A phenylalanine near the end of the chain is the landmark of this site on a DUF4219 domain-containing protein from Phytophthora infestans. It shares a helix with leucines and an arginine, while neighbouring helices offer a second nonpolar patch edged with charged side chains.

The target sequence is: MNFNGKNYAPWKARIKTLLQAKRLWGIVTRTELPPRRDARPDVVDSFWSREHEATAFLMTTLSDEMVIAVSNKTCAYEIFELLEKTYEPRNWGSLCALREQFVTLN

The starting design, a helical minibinder of 82 residues, is: SNEFKKQLKALSEDDLKDLIQILILQAASDPEFKEKIKNNGLKKAKDLYNIAIEYYEEKAEDDEDMKQILKMFKQLIEKLEQ

This is the structural model for those sequences.
Amino acid sequence: MNFNGKNYAPWKARIKTLLQAKRLWGIVTRTELPPRRDARPDVVDSFWSREHEATAFLMTTLSDEMVIAVSNKTCAYEIFELLEKTYEPRNWGSLCALREQFVTLN
Amino acid sequence: SNEFKKQLKALSEDDLKDLIQILILQAASDPEFKEKIKNNGLKKAKDLYNIAIEYYEEKAEDDEDMKQILKMFKQLIEKLEQ
Repeated sequence: MNFNGKNYAPWKARIKTLLQAKRLWGIVTRTELPPRRDARPDVVDSFWSREHEATAFLMTTLSDEMVIAVSNKTCAYEIFELLEKTYEPRNWGSLCALREQFVTLN
Repeated sequence: SNEFKKQLKALSEDDLKDLIQILILQAASDPEFKEKIKNNGLKKAKDLYNIAIEYYEEKAEDDEDMKQILKMFKQLIEKLEQ
């Protein structure tokens, strides 16, 4: 199911379940942090390989328009954080009035 | 409005980056925005930002509050080129 901007909750539920099964959800949420730069090379390579896999999964679940809209982000954490800030209702807080003014322009 | 201007002054550079990204996502499915992407292309990282600013400038028209924040976006993007 592709995220189209109107199906956030079911999309998130499905992608979270998939990424948990693959042990990638912690990377997306940064409950599993990137390794320090001085960690062993195999630990660093393994993490970033898994991070790239998580990014690929997220990107494949986005519509073409959404892929373009997040094209300046570099990792799964950044992409998901943006989508959460945009579409999770409780995160409309301090920017709410500014966002509402632009929404009325669409 | 004075309250709007106070909100603008409180914004950090990271807040502005977040806001412009949110606005791009909100515009992404609009045929008019898609057409601007198609016509301009995305040759540089900043092109997405510049296209979004143009899109919203056309919709803002005489809204001075919206024009002010769009000016702040332009300044941010110019700074990122440094």

All structures and binding outcomes here are computed predictions, not measurements.

At the outset, binder helix 2 supplies much of the interface, with L19 on target L98, I22 on target T86 and R99, and I24 and L25 on target A69. The landmark, target F102, meets binder L23, Y56, M66, I69 and L70. Each mutant is made from the best design so far, the incumbent, and compared with it. Replacements are always in the binder.

Given L25A, the model expects diminished binding. L25, on helix 2, lies against target A69, L82, L83 and T86. Alanine probably cannot fill this largely nonpolar patch, and the mutant cannot be placed reliably on the target. The leucine stays.

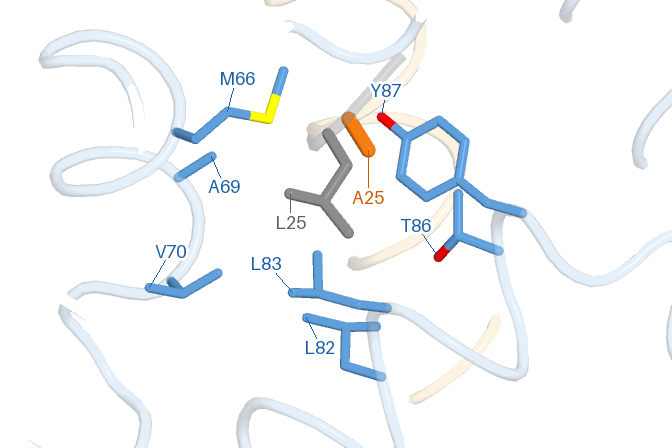
L25A is laid onto the earlier pose near target A69, L82, L83 and T86, with the old side chain gray, the new one orange and target residues blue. Here and below, any dashes link polar atoms that lie close in one sampled model; the discussion ignores those that don't recur across predictions.

Benchmarked against the incumbent, L11I+Q21M ranks lower for predicted binding. Loop residue L11 rests on target L98, while Q21 on helix 2 hydrogen-bonds to target N72 and touches K73 and L82. Methionine lacks the amide for that bond, but without a dependable pose the blame cannot be divided. Neither replacement is kept.

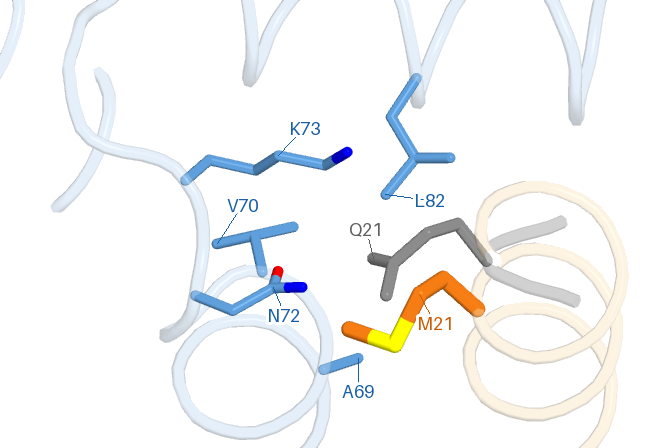
Q21M is shown with target N72, K73 and L82.

For Y56M+I69L, the computed binding outlook is negative. Y56 on helix 3 and I69 on helix 4 both lean on target F102. The replacements are nonpolar, so a lost ring or altered shape may be responsible, though the mutant's placement is too uncertain to tell. The starting design stands.

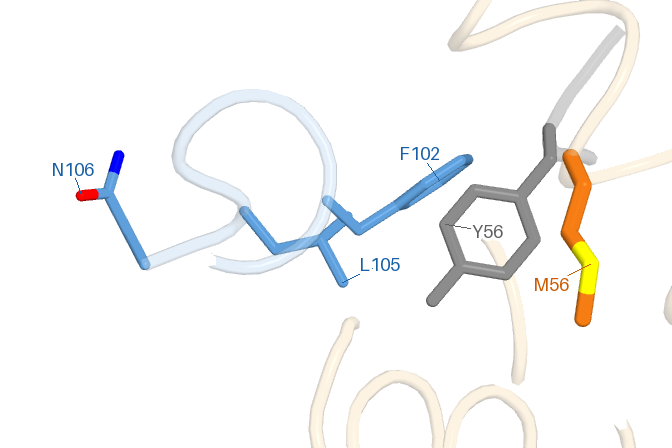
Y56M is shown with target F102, L105 and N106.

After D18Q+M66W, the binder is predicted to bind more loosely. D18 on helix 2 forms a salt bridge with target K85, and binder M66 on helix 4 contacts target Q101, F102 and L105. Glutamine gives up the charge, and tryptophan may be too bulky. No clear pose emerges, and both are dropped.

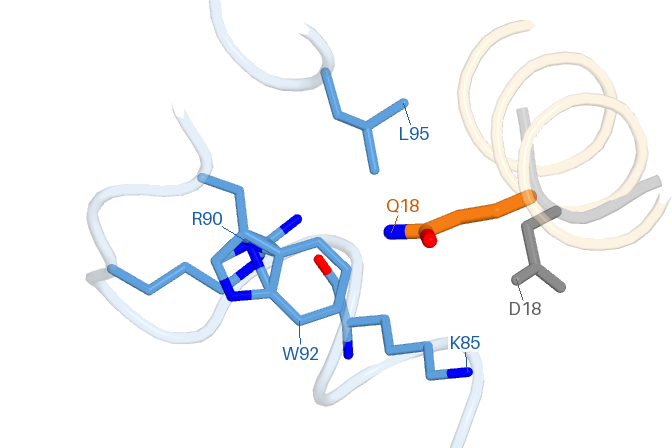
D18Q is shown with target K85, R90, W92 and L95.

Given L11Q+Q26Y+Y49R, the model expects greatly improved binding. In the loop, Q11 keeps the contact with target L98. On helix 2, where Q26 only grazed the target, Y26 lies against target T86, Y87 and R99 and hydrogen-bonds to the T86 backbone. On helix 3, Y49 had a hydrogen bond to target N72, whereas R49 finds no lasting partner.

The pose also shifts. Binder F4 reaches target F102 as Y56 leaves it, and binder Q7 engages target L98 and Q101. The gain may owe more to this reseating than to any single side chain. The mutant becomes the incumbent.

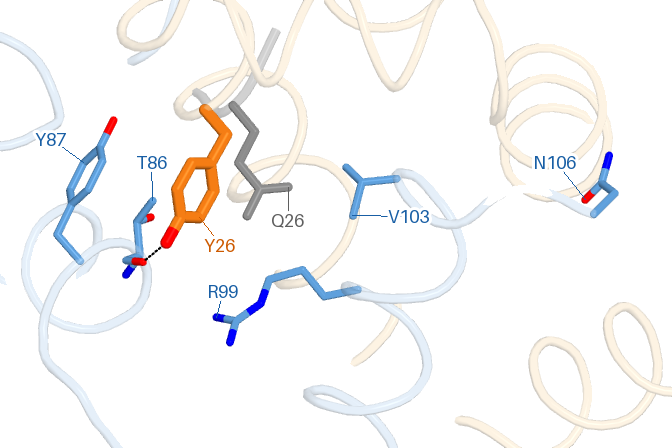
Q26Y is shown with target T86, Y87 and R99.

Set against this incumbent, the reversion Y26Q ranks higher for predicted binding. The ring's packing and backbone bond give way to a hydrogen bond from glutamine to target R99, and binder I22 gains contact with target K85. A flexible amide may suit the arginine better. The tyrosine is evidently unnecessary for the earlier gain, which L11Q+Y49R achieve without it. That pair goes forward with Q26 restored.

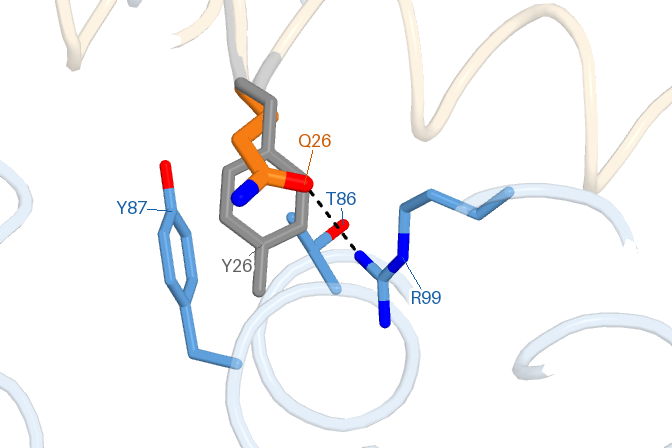
Y26Q is shown with target T86, Y87 and R99.

The predicted binding outlook for F4L+Q7S+L8D is strongly negative. These helix 1 positions all touch target L98 in the incumbent, where F4 also meets target Q101 and F102 and Q7 hydrogen-bonds to Q101. None of the new residues holds a steady contact, and the pose moves, taking binder Q11 and L19 off L98 too. Smaller or charged side chains probably cover this leucine poorly. The mutant is discarded.

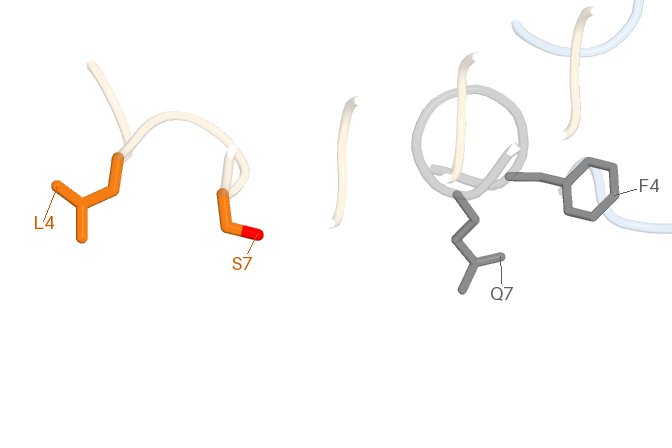
F4L and Q7S are shown with the old binder laid onto the new pose and no target residue near enough to draw.

After D30Q+I69P, the binder is expected to bind far more loosely. Loop residue D30 loses the charge behind its salt bridge to target K6. Binder I69 now only brushes target N72, but proline there could disrupt helix 4. Either might explain the lack of a settled pose, and neither is retained.

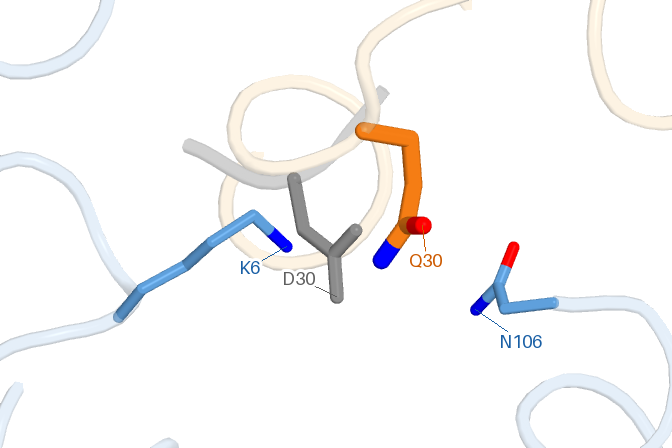
D30Q is shown with target K6 and N106.

With D30E+G41S, the model expects improved binding. The longer E30 trades the salt bridge to target K6 for packing against target G5 and Y87 and a hydrogen bond to Y87. On helix 3, G41 had a backbone hydrogen bond with target F102; serine also bonds to that backbone and adds packing. Elsewhere, binder S29 reaches target F3, I37 reaches F102, and K44 bonds to the backbone of target T104. Both replacements enter the incumbent, their separate contributions unresolved.

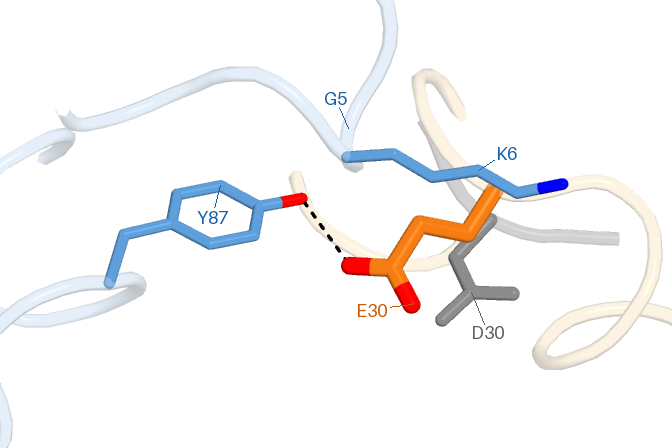
D30E is shown with target G5, K6 and Y87.

Compared with the incumbent, D15R+I22W+N40G ranks far lower for predicted binding. On helix 2, D15 scarcely reaches target S94 and L95, but I22 fits among target K85, T86 and R99, where tryptophan may be too large. Glycine removes the helix 3 side chain at a position that meets target L105. No trustworthy pose separates these effects, and the mutant is set aside.

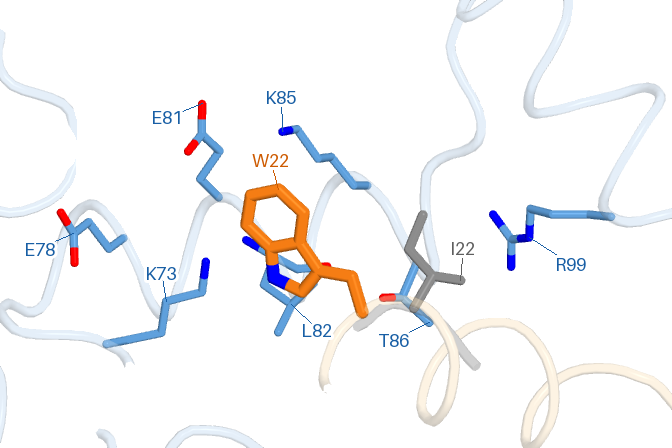
I22W is laid onto the earlier pose near target L82, K85, T86 and R99.

For F33D+M72Y, the modelled binding outlook is sharply negative. F33 on helix 3 covers target V103, a contact aspartate does not keep. M72 on helix 4 touches target A69 and N72; tyrosine stays on N72 and hydrogen-bonds to its backbone and to target S71. These new bonds apparently cannot offset the lost nonpolar packing and the loss of binder Q26's bond to target R99. The incumbent holds.

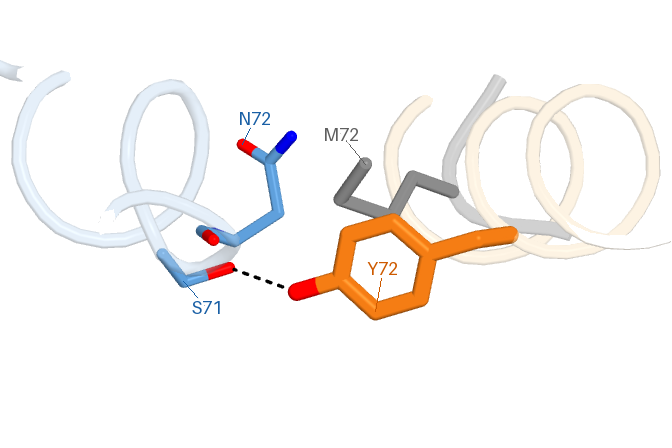
M72Y is shown beside target S71 and N72, with the old binder laid onto the new pose.

After E30A, the binder is predicted to hold much more loosely. Alanine cannot supply glutamate's hydrogen bond to target Y87 and has less reach toward target G5, and the mutant finds no convincing pose. This single replacement shows that the glutamate matters to the prediction, and it stays.

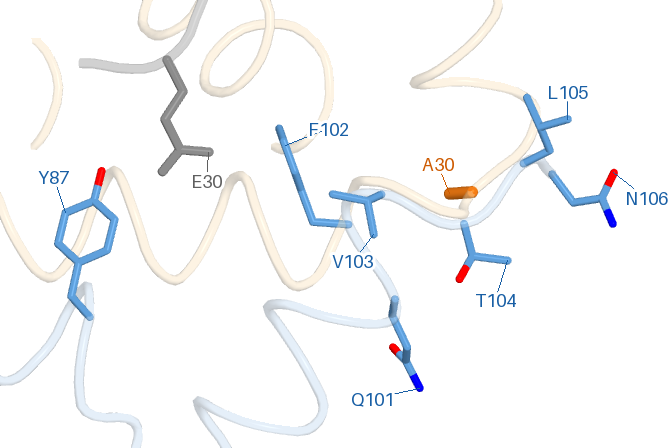
E30A is laid onto the earlier pose, with target Y87 and Q101 through N106 drawn.

Given S1F, the model expects greatly diminished binding. The terminal serine just skims target N106, and phenylalanine makes no persistent contact. Elsewhere, binder Q11 leaves target L98 and S29 leaves F3, while binder D18 and I22 gain target L95. The local contacts do not explain so large a loss. Serine is kept.

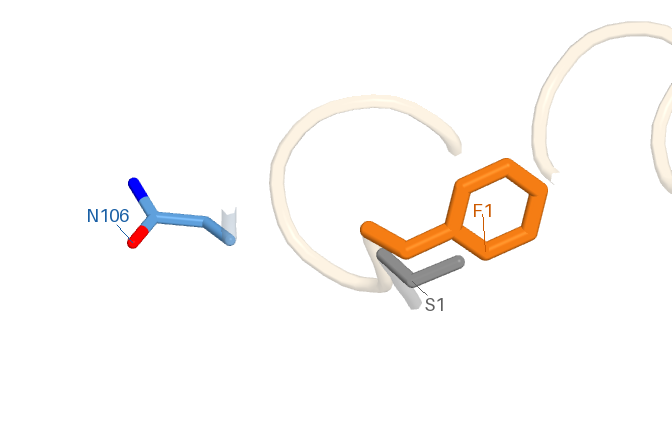
S1F is shown with target N106.

Benchmarked against the incumbent, N40P ranks far lower for computed binding. N40 sits against target L105 from within helix 3. Proline lacks the backbone amide hydrogen a helix uses and may distort this stretch. The mutant has no reliable placement and is rejected.

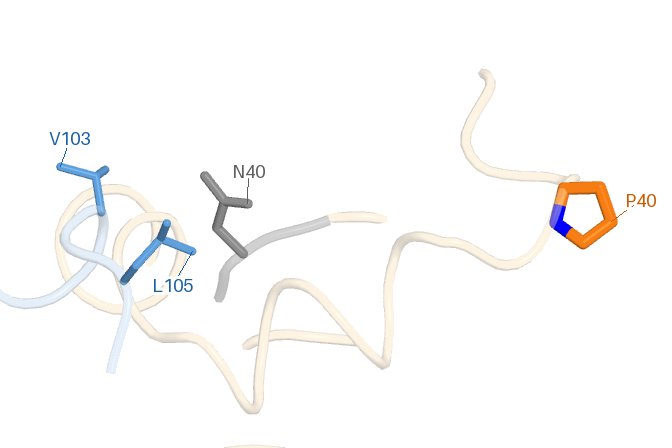
N40P is laid onto the earlier pose beside target V103 and L105.

The binding outlook predicted for A28V+D65G is strongly negative. A28 on helix 2 nestles against target E65 and M66, whereas valine retains only E65. On helix 4, binder D65's hydrogen bond to target N72 gives way to a glycine backbone bond to target S71. Valine may crowd a close approach and glycine may loosen its helix, but the effects cannot be separated. Neither is adopted.

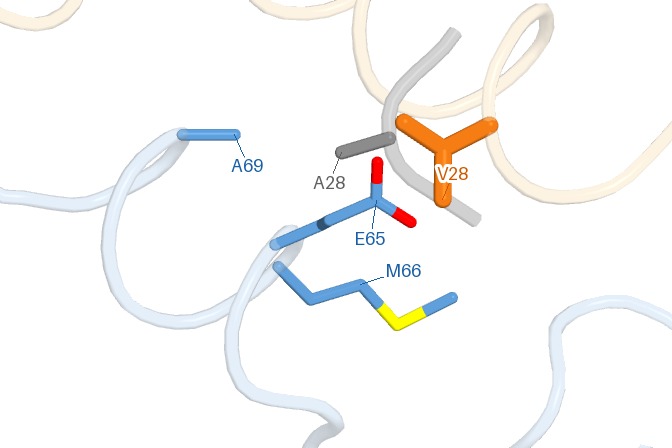
A28V is shown with target E65, M66 and A69.

After A28G, the binder is expected to bind far more weakly. Glycine only grazes target S63, E65 and M66, and helix 3 loses contacts with target F102, V103 and T104. Alanine's methyl group probably provides both a close fit and helix stability, which would also accord with the valine result. Alanine remains.

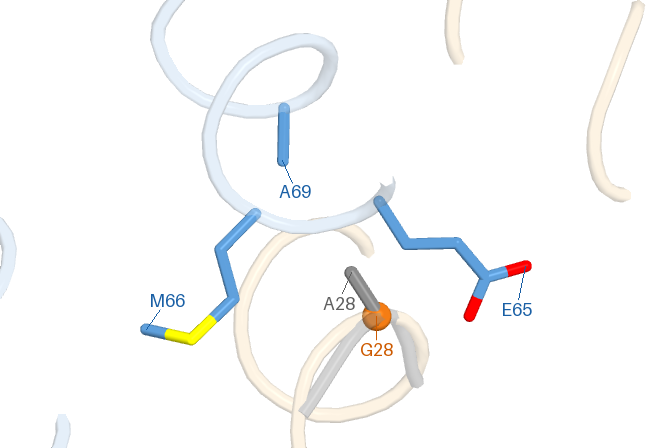
A28G is shown with target E65, M66 and A69.

Given I22P+L23I, the model expects much poorer binding. I22 contacts target K85, T86 and R99, and L23 contacts target F102. Proline next to a β-branched residue plausibly deforms helix 2 at the centre of the interface, though no firm pose is available to confirm it. Both replacements are dropped.

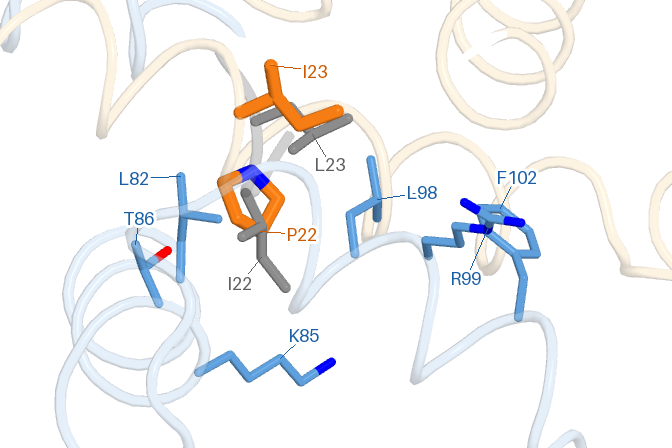
I22P+L23I is shown with target K85, T86, R99 and F102.

The best design overall carries L11Q+D30E+G41S+Y49R and is predicted to bind far better than the start, with a confidently modelled interface.

Its sequence is: SNEFKKQLKAQSEDDLKDLIQILILQAASEPEFKEKIKNNSLKKAKDLRNIAIEYYEEKAEDDEDMKQILKMFKQLIEKLEQ

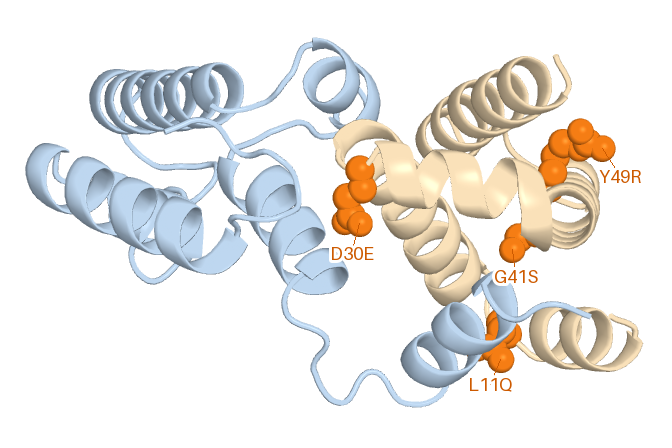
The whole final complex is shown with the target pale blue, the binder pale orange and side chains that differ from the start as orange spheres.

The predictions favor a binder whose helix 2 presents aliphatic side chains across the site: L19 to target L98, I22 to K85, T86 and R99, L23 to F102, and L25 to M66, L82, L83 and T86, with a small A28 against target E65 and M66. Aromatic residues flank this core, binder F4 on target L98 and F102, and binder F33 on target V103.

Around it, they favor polar side chains of suitable reach: an acid at binder position 18 for target K85, glutamine at 26 for target R99, glutamate at 30 for target Y87, and serine at 41 for the backbone of target F102. Binder Q11 and R49 are favored as a pair, although R49 has no steady contact. They disfavor proline in the helices, trimming binder L25, A28 or E30, and phenylalanine at the N-terminus. Less certainly, since these replacements come in combination, they disfavor extra bulk at binder positions 22 and 28 and acids in place of the nonpolar L8 and F33.